# Side-chain swaps in a nanobody against HybE

The starting design is a 125-residue nanobody that lies against helices, a strand and nearby loops of HybE, a [NiFe]-hydrogenase assembly chaperone. All structures and changes in binding here come from computation, not experiment.

Target: MNSDSPDLCATRVASLFERIHREQMAGLPLLNNDLSVTTLGFQEFEGRIQGMLITPWMMALLRFPGPQDDWHTQALGSKHMIAFPSGTYRFLINVVDELGVCQMHSLHSPMHRFANQAAAVAEAQSFMDKLLVTPPGGVHYDPVDEELLGKIMRGEKVPEMDKDGNFRQPPPPRSSESNPSLTETT

Starting nanobody: QVQLVESGGGSVQAGGSLRLSCAASGSTSRVLAYGWFRQAPGKEREGVAALRPKDGSTYYANSVKGRFTVSLDNAKNTVYLQMNSLKPEDTALYYCAASIVYTFKILRADNYQYWGQGTQVTVSA

Folding the sequences together gives this model.
Amino acid sequence: MNSDSPDLCATRVASLFERIHREQMAGLPLLNNDLSVTTLGFQEFEGRIQGMLITPWMMALLRFPGPQDDWHTQALGSKHMIAFPSGTYRFLINVVDELGVCQMHSLHSPMHRFANQAAAVAEAQSFMDKLLVTPPGGVHYDPVDEELLGKIMRGEKVPEMDKDGNFRQPPPPRSSESNPSLTETT
Amino acid sequence: QVQLVESGGGSVQAGGSLRLSCAASGSTSRVLAYGWFRQAPGKEREGVAALRPKDGSTYYANSVKGRFTVSLDNAKNTVYLQMNSLKPEDTALYYCAASIVYTFKILRADNYQYWGQGTQVTVSA
């Protein structure tokens, strides 16, 4: 995967998730049956391939390791905060058959909010259009305060944060995971 | 932004040929598929043919396979649909479309984001 072109990677991702849809997900009530498996915006960024995946059950940004990455040594579901020109996003380590290890940032799961494929594509395109663009007025990045990070590491009470991967609320009690797929609970 | 303008429609007798053209402009480097779709009165829009610009692969509906050929002239950013052995049931408004997403469902209209206005093809018995 990490030696492929972005287009080849996008093709392999689409092929795998089309098979997962057909073989594992078909008939499940969580599906938005107006959507189909698609990939969008696959590109190379900082030595890694990344792109959007749209399925009937989730929309996610995928990242694949470069040659120098050690993601294969990291625990499944481990959290990684990744900085882009547009801001910092929470990614989880995932292992997907035939693709290997990747990082996944879930934008939507489930997908019932989308009336049709065009709406889902528009949302994904809008996210990708902004991902590598610094917002007007400079980077609207609110890095974790060093003092705040220290409090988190010590288990002290912290205020809510306002960004992807934030700490706005204590996590709810663990809910059921979706069926075996790339859908993650965050 | 991708703009698409179809031309080449018209009337022809059954067994005849027509060549449709679709001039593409704007951000065409991001296009992953061009498709031809058609809609007859009282029917739903259906995929006819599609082409992937990067590797030249082509796709056809069973109803037109062997009779229609889709092609691309990269220098002109123009997609063609050569329609041979035309039948009355090919009568429809023909649309050119462009997709910026990758999917194996390449003949499904809901995977195309940019559309032309259409050009009429009429095949008389």

Numbering runs sequentially along each chain, not by an antibody scheme. The binder's CDR3 loop supplies most of the interface, hydrogen-bonding to the target backbone at Val37 and Thr39 while its side chains rest on the neighbouring helices. From CDR2, Lys54 reaches target Asp7.

## Asp110Leu + Gln113Asn

In CDR3, Asp110 rests against target Gln117, and Gln113 against target Val121. Per the model, the pair probably lowers affinity sharply. No reliable pose emerges, so contacts cannot explain the loss. The starting design remains the current lead.

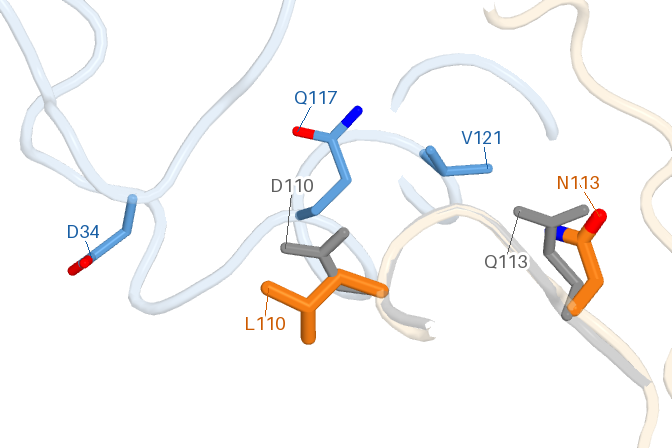
Asp110Leu + Gln113Asn overlaid on the earlier pose, with old side chains gray, new ones orange, and target Asp34, Gln117 and Val121 blue. Each close-up shows one of several predicted models, with close polar atoms joined by dashes; only those that persist from model to model count as bonds in the text.

## Tyr102Ile + Phe104Leu

Both CDR3 rings lie on a target helix, Tyr102 against its Thr11 and Ala14, Phe104 against its Ala14 and Ser15. The swaps seem to enhance predicted affinity, and this design becomes the current lead. Ile102 covers target Ala10 and Thr11 and keeps the backbone bond to Thr39, while Leu104 retains the old ring's partners. Smaller aliphatic groups may fit this helix better, though neither swap is tested alone.

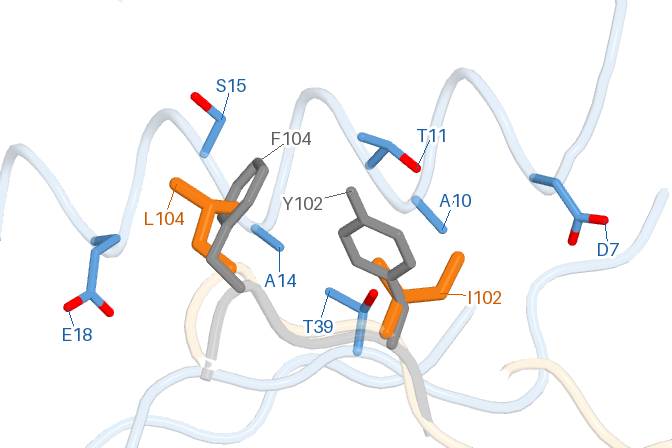
Tyr102Ile + Phe104Leu beside target Ala10, Thr11, Ala14, Ser15 and Thr39.

## Leu32Arg + Lys54Arg

Leu32 in CDR1 only grazes target Asp7, which forms a salt bridge with binder Lys54. The binder bearing both swaps is predicted to stick far better than the current lead, and replaces it. Arg32 now lies against Asp7 and takes over the salt bridge, Arg54 hardly reaches it, and binder Ile102 gains contact with it. A better-packed charge pair is a plausible reason.

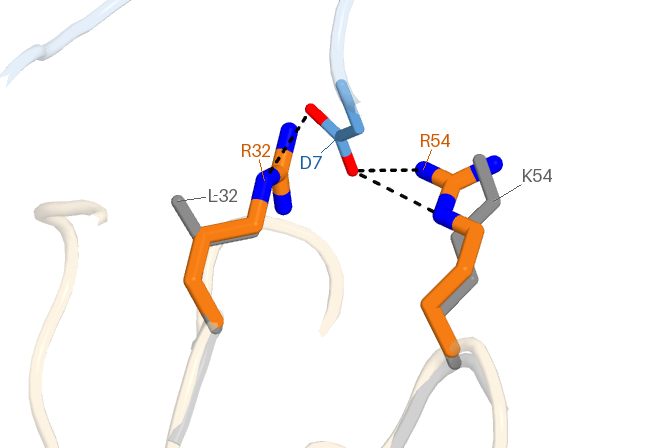
Leu32Arg + Lys54Arg around target Asp7.

## Leu104Ile + Gln113Glu

Leu104 currently touches target Ser15 and Glu18, and Gln113 touches target Val121. Carrying these swaps, the binder is impaired in modelled binding relative to the current lead. Both new residues keep their partners, but amid other shifts, binder Asp110 and Asn111 lose their hold on target Gln117. The new branching or charge may displace the loop.

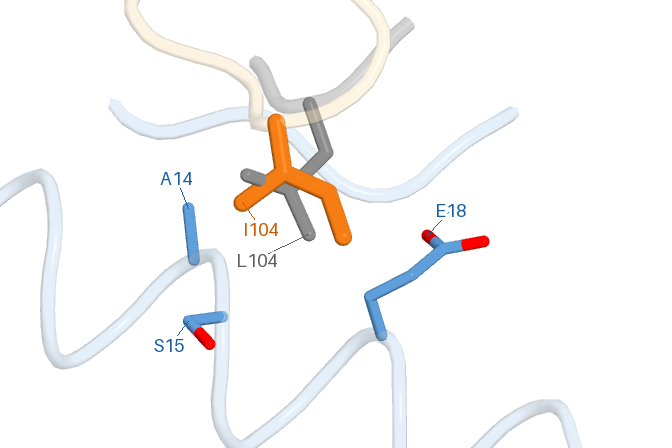
Leu104Ile beside target Ala14, Ser15 and Glu18.

## Leu104Phe + Lys105Glu

Leu104 sits on target Ser15 and Glu18, and its neighbour Lys105 forms a salt bridge with that glutamate. Against the current lead, the computed outcome is negative for binding. Phe104 returns to target Ala14 and Ser15, while Glu105 puts a negative charge near Glu18. Repulsion is a likely cause, although the restored ring may contribute.

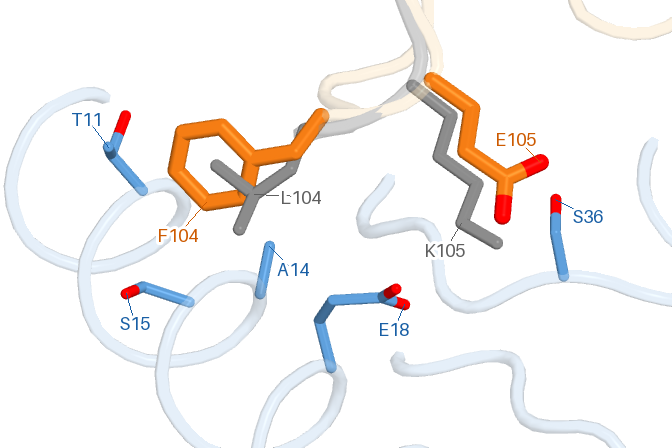
Leu104Phe + Lys105Glu near target Ala14, Ser15 and Glu18.

## Ile102Leu + Asp110Ser

Ile102 contacts target Asp7, Ala10 and Thr11, while Asp110 meets target Gln117. The model indicates that these swaps probably cut affinity severely. It finds no dependable placement, leaving the cause open.

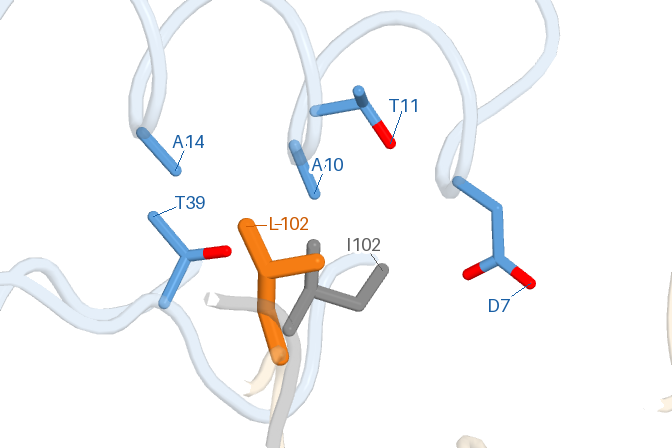
Ile102Leu overlaid on the earlier pose, near target Asp7, Ala10, Thr11 and Thr39.

## Val101Ile + Thr103Ser

In CDR3, Val101 nestles among target Thr38, Leu40 and Val121. Thr103 hydrogen-bonds to the target's Val37 backbone and leans on Thr38. The pair seems to diminish predicted affinity greatly. Ile101 keeps the same partners, but Ser103 only brushes its own. Threonine's methyl group may hold the hydroxyl in bonding position, or the larger isoleucine may push the loop away.

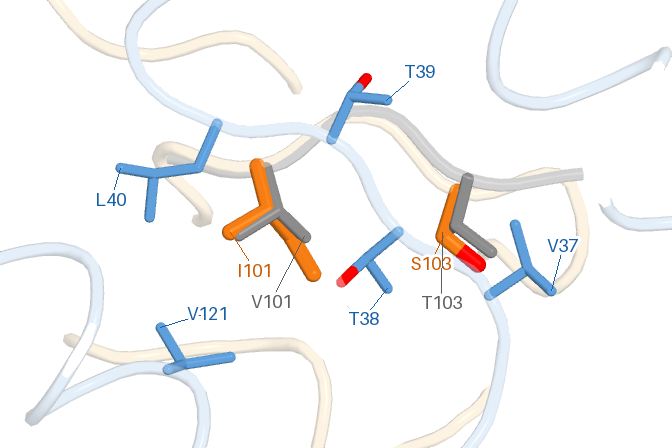
Val101Ile + Thr103Ser against target Val37, Thr38, Leu40 and Val121.

## Arg54His + Val101Ser

Arg54 scarcely reaches target Asp7, whereas Val101 is seated among target Thr38, Leu40 and Val121. With both swaps, the binder is expected to stick worse than the current lead. His54 settles against Asp7. Ser101 hydrogen-bonds to Thr38 and still touches Leu40, but loses Val121. The polar bond may be poor compensation for nonpolar packing.

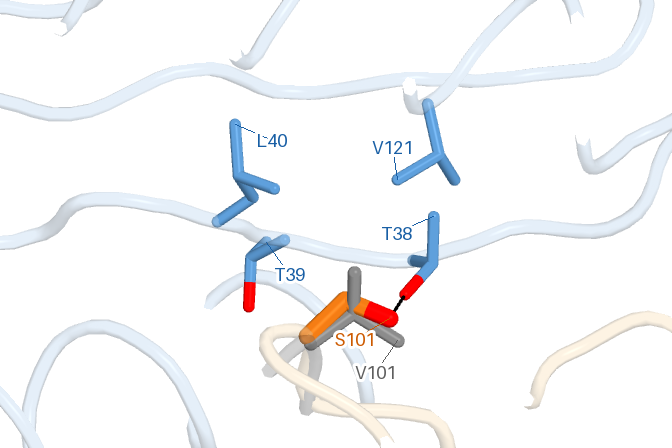
Val101Ser beside target Thr38, Leu40 and Val121.

## Ile100Trp + Ile102His

Ile100 in CDR3 lies against target Leu40 and Gln125, and Ile102 against target Asp7, Ala10 and Thr11. Carrying these swaps, the binder falls far below the current lead in predicted binding. Bulky rings may not fit here, but there is no trustworthy pose to confirm that.

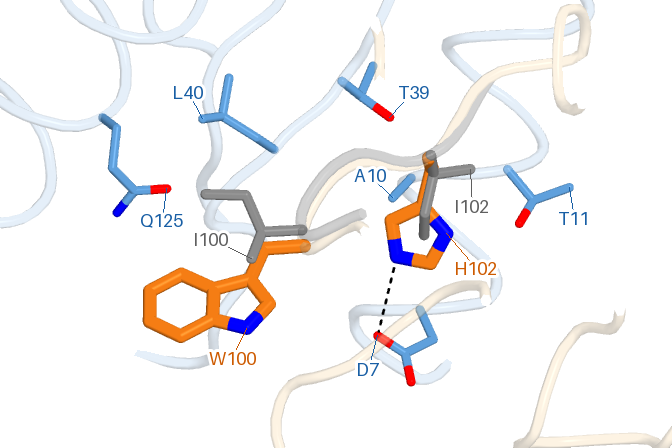
Ile100Trp + Ile102His overlaid on the earlier pose, near target Ala10, Thr11, Leu40 and Gln125.

## Thr103Gln + Asp110Glu

Thr103 engages target Val37 and Thr38, and Asp110 touches target Gln117. The computed outcome is strongly negative for binding compared with the current lead. Glu110 finds a hydrogen bond to target Ser36, but Gln103 loses the backbone bond and the packing. Serine lost these too, suggesting that threonine's shape matters, though both designs carry a second swap.

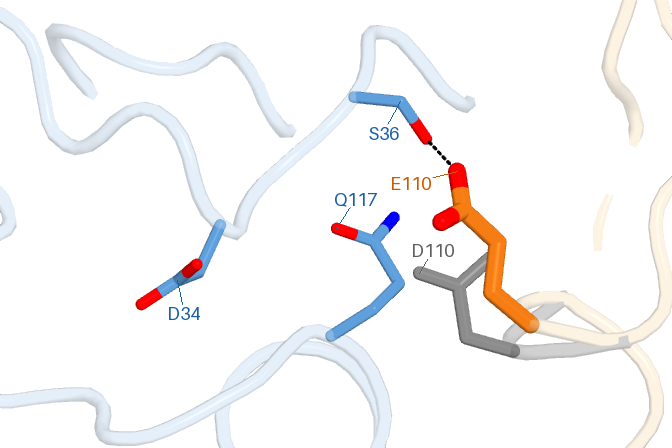
Asp110Glu near target Asp34, Ser36 and Gln117.

## Arg30Tyr + Lys105His

Arg30 in CDR1 skims target Gln125, while Lys105 pairs with target Glu18. Per the model, these swaps probably lower affinity. Tyr30 makes no lasting contact. His105 touches target Ser36 and hydrogen-bonds to Glu18, but a mostly neutral histidine may be a weak substitute for a charged lysine.

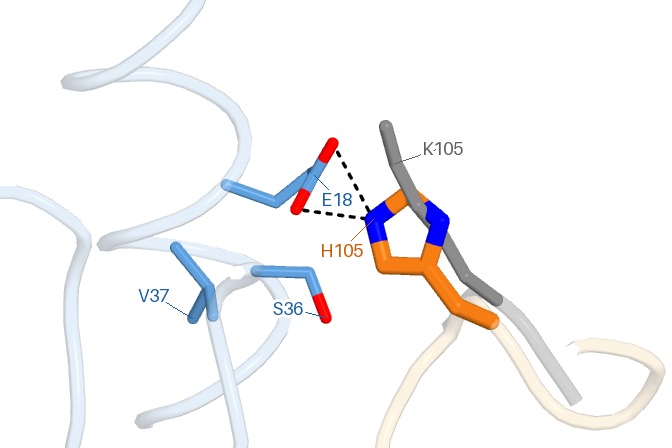
Lys105His beside target Glu18, Ser36 and Val37.

## Asp110Tyr + Asn111Gln

Asp110 rests on target Gln117, and its CDR3 neighbour Asn111 hydrogen-bonds to target Ser36 and Gln117. The pair appears to diminish modelled affinity drastically. The complex is too uncertain to read contacts from, so crowding by the larger side chains is only a guess.

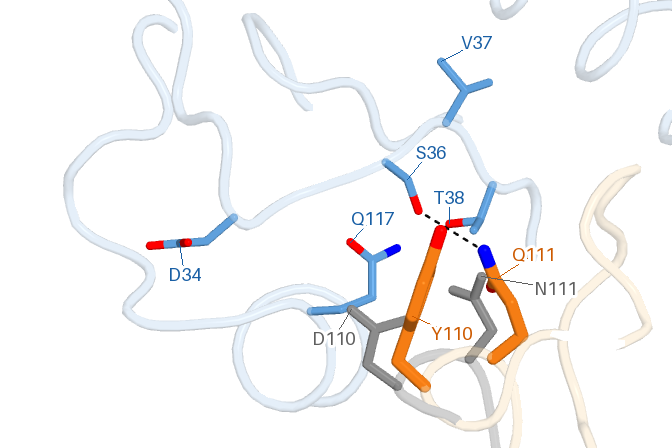
Asp110Tyr + Asn111Gln overlaid on the earlier pose, near target Ser36 and Gln117.

## Arg54Tyr

Arg54 in CDR2 makes only glancing contact with target Asp7. The binder bearing tyrosine is predicted to stick better than the current lead, and takes its place. Tyr54 lies against Asp7 and hydrogen-bonds to target Thr11, although binder Ile102 loses contact with Asp7. This swap stands alone and so earns the credit, probably because its rigid ring provides packing and positions the hydroxyl.

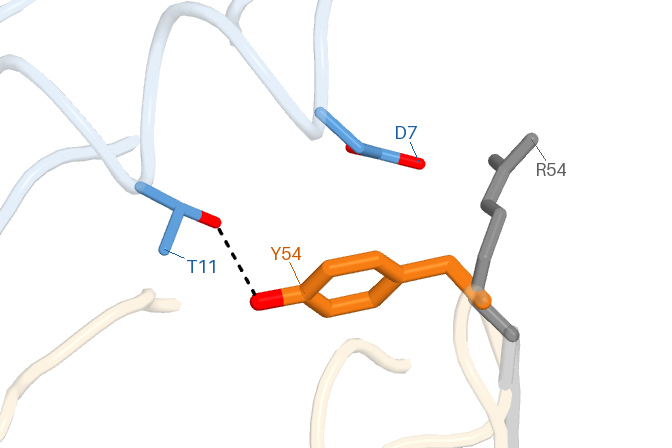
Arg54Tyr beside target Asp7 and Thr11.

## Asp110Ser

Asp110 still leans on target Gln117. Carrying serine, the binder is essentially unchanged in predicted binding, and the current lead keeps its aspartate. Ser110 hardly meets Gln117, and binder Asn111 loses its hydrogen bond there, so these contacts seem dispensable. That casts suspicion on Ile102Leu in the earlier Ile102Leu + Asp110Ser design, though position 54 has since changed.

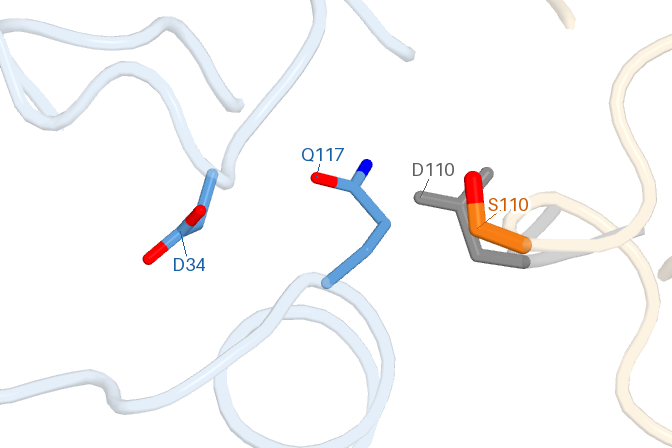
Asp110Ser near target Asp34 and Gln117.

## Arg32Ser + Lys105Arg

Arg32 forms a salt bridge with target Asp7, as Lys105 does with target Glu18. Against the current lead, the computed outcome is heavily negative for binding. Arg105 preserves its bridge and adds contact with target Ser36, whereas Ser32 has no stable partner. Losing the Asp7 bridge is therefore the likelier cause.

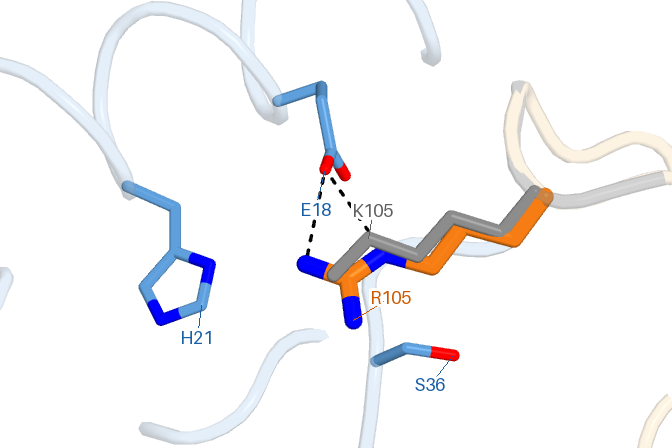
Lys105Arg near target Glu18, His21 and Ser36.

## What HybE wants from a binder

The best design carries Leu32Arg + Lys54Tyr + Tyr102Ile + Phe104Leu. It is predicted to bind far better than the start, with a confidently modelled interface in which binder Arg30 also pairs with target Asp129.

Best design: QVQLVESGGGSVQAGGSLRLSCAASGSTSRVRAYGWFRQAPGKEREGVAALRPYDGSTYYANSVKGRFTVSLDNAKNTVYLQMNSLKPEDTALYYCAASIVITLKILRADNYQYWGQGTQVTVSA

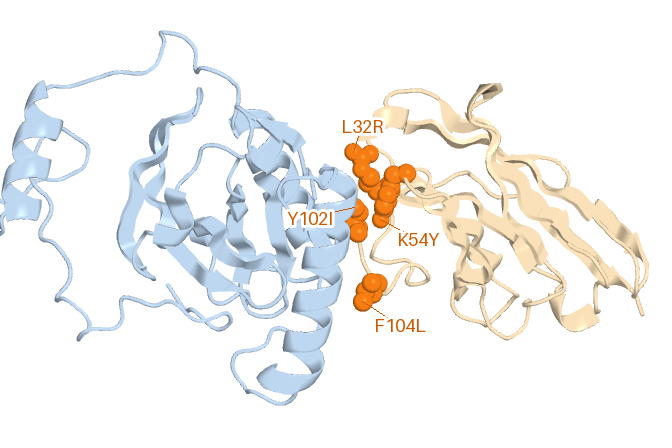
The whole complex, with HybE pale blue, the nanobody pale orange and side chains that differ from the start as orange spheres.

The predictions favor positive charges facing the target's acids, with Arg32 at Asp7 and Lys105 at Glu18, and a tyrosine at binder position 54 spanning target Asp7 and Thr11. In CDR3 they favor compact aliphatic side chains: Ile100 and Val101 around target Leu40, and Ile102 and Leu104 along the helix. Binder Thr103 and the backbone of position 102 anchor the loop to the target's main chain.

Designs are predicted to fare worse with bulky rings at binder positions 100 and 102, serine at 32 or 101, no positive charge at 105, or a replacement for Thr103. Position 110 tolerates serine, but every design that enlarges it suffers. Most of this evidence comes from paired swaps, so individual blame is tentative, and even exchanging leucine and isoleucine should not be assumed harmless.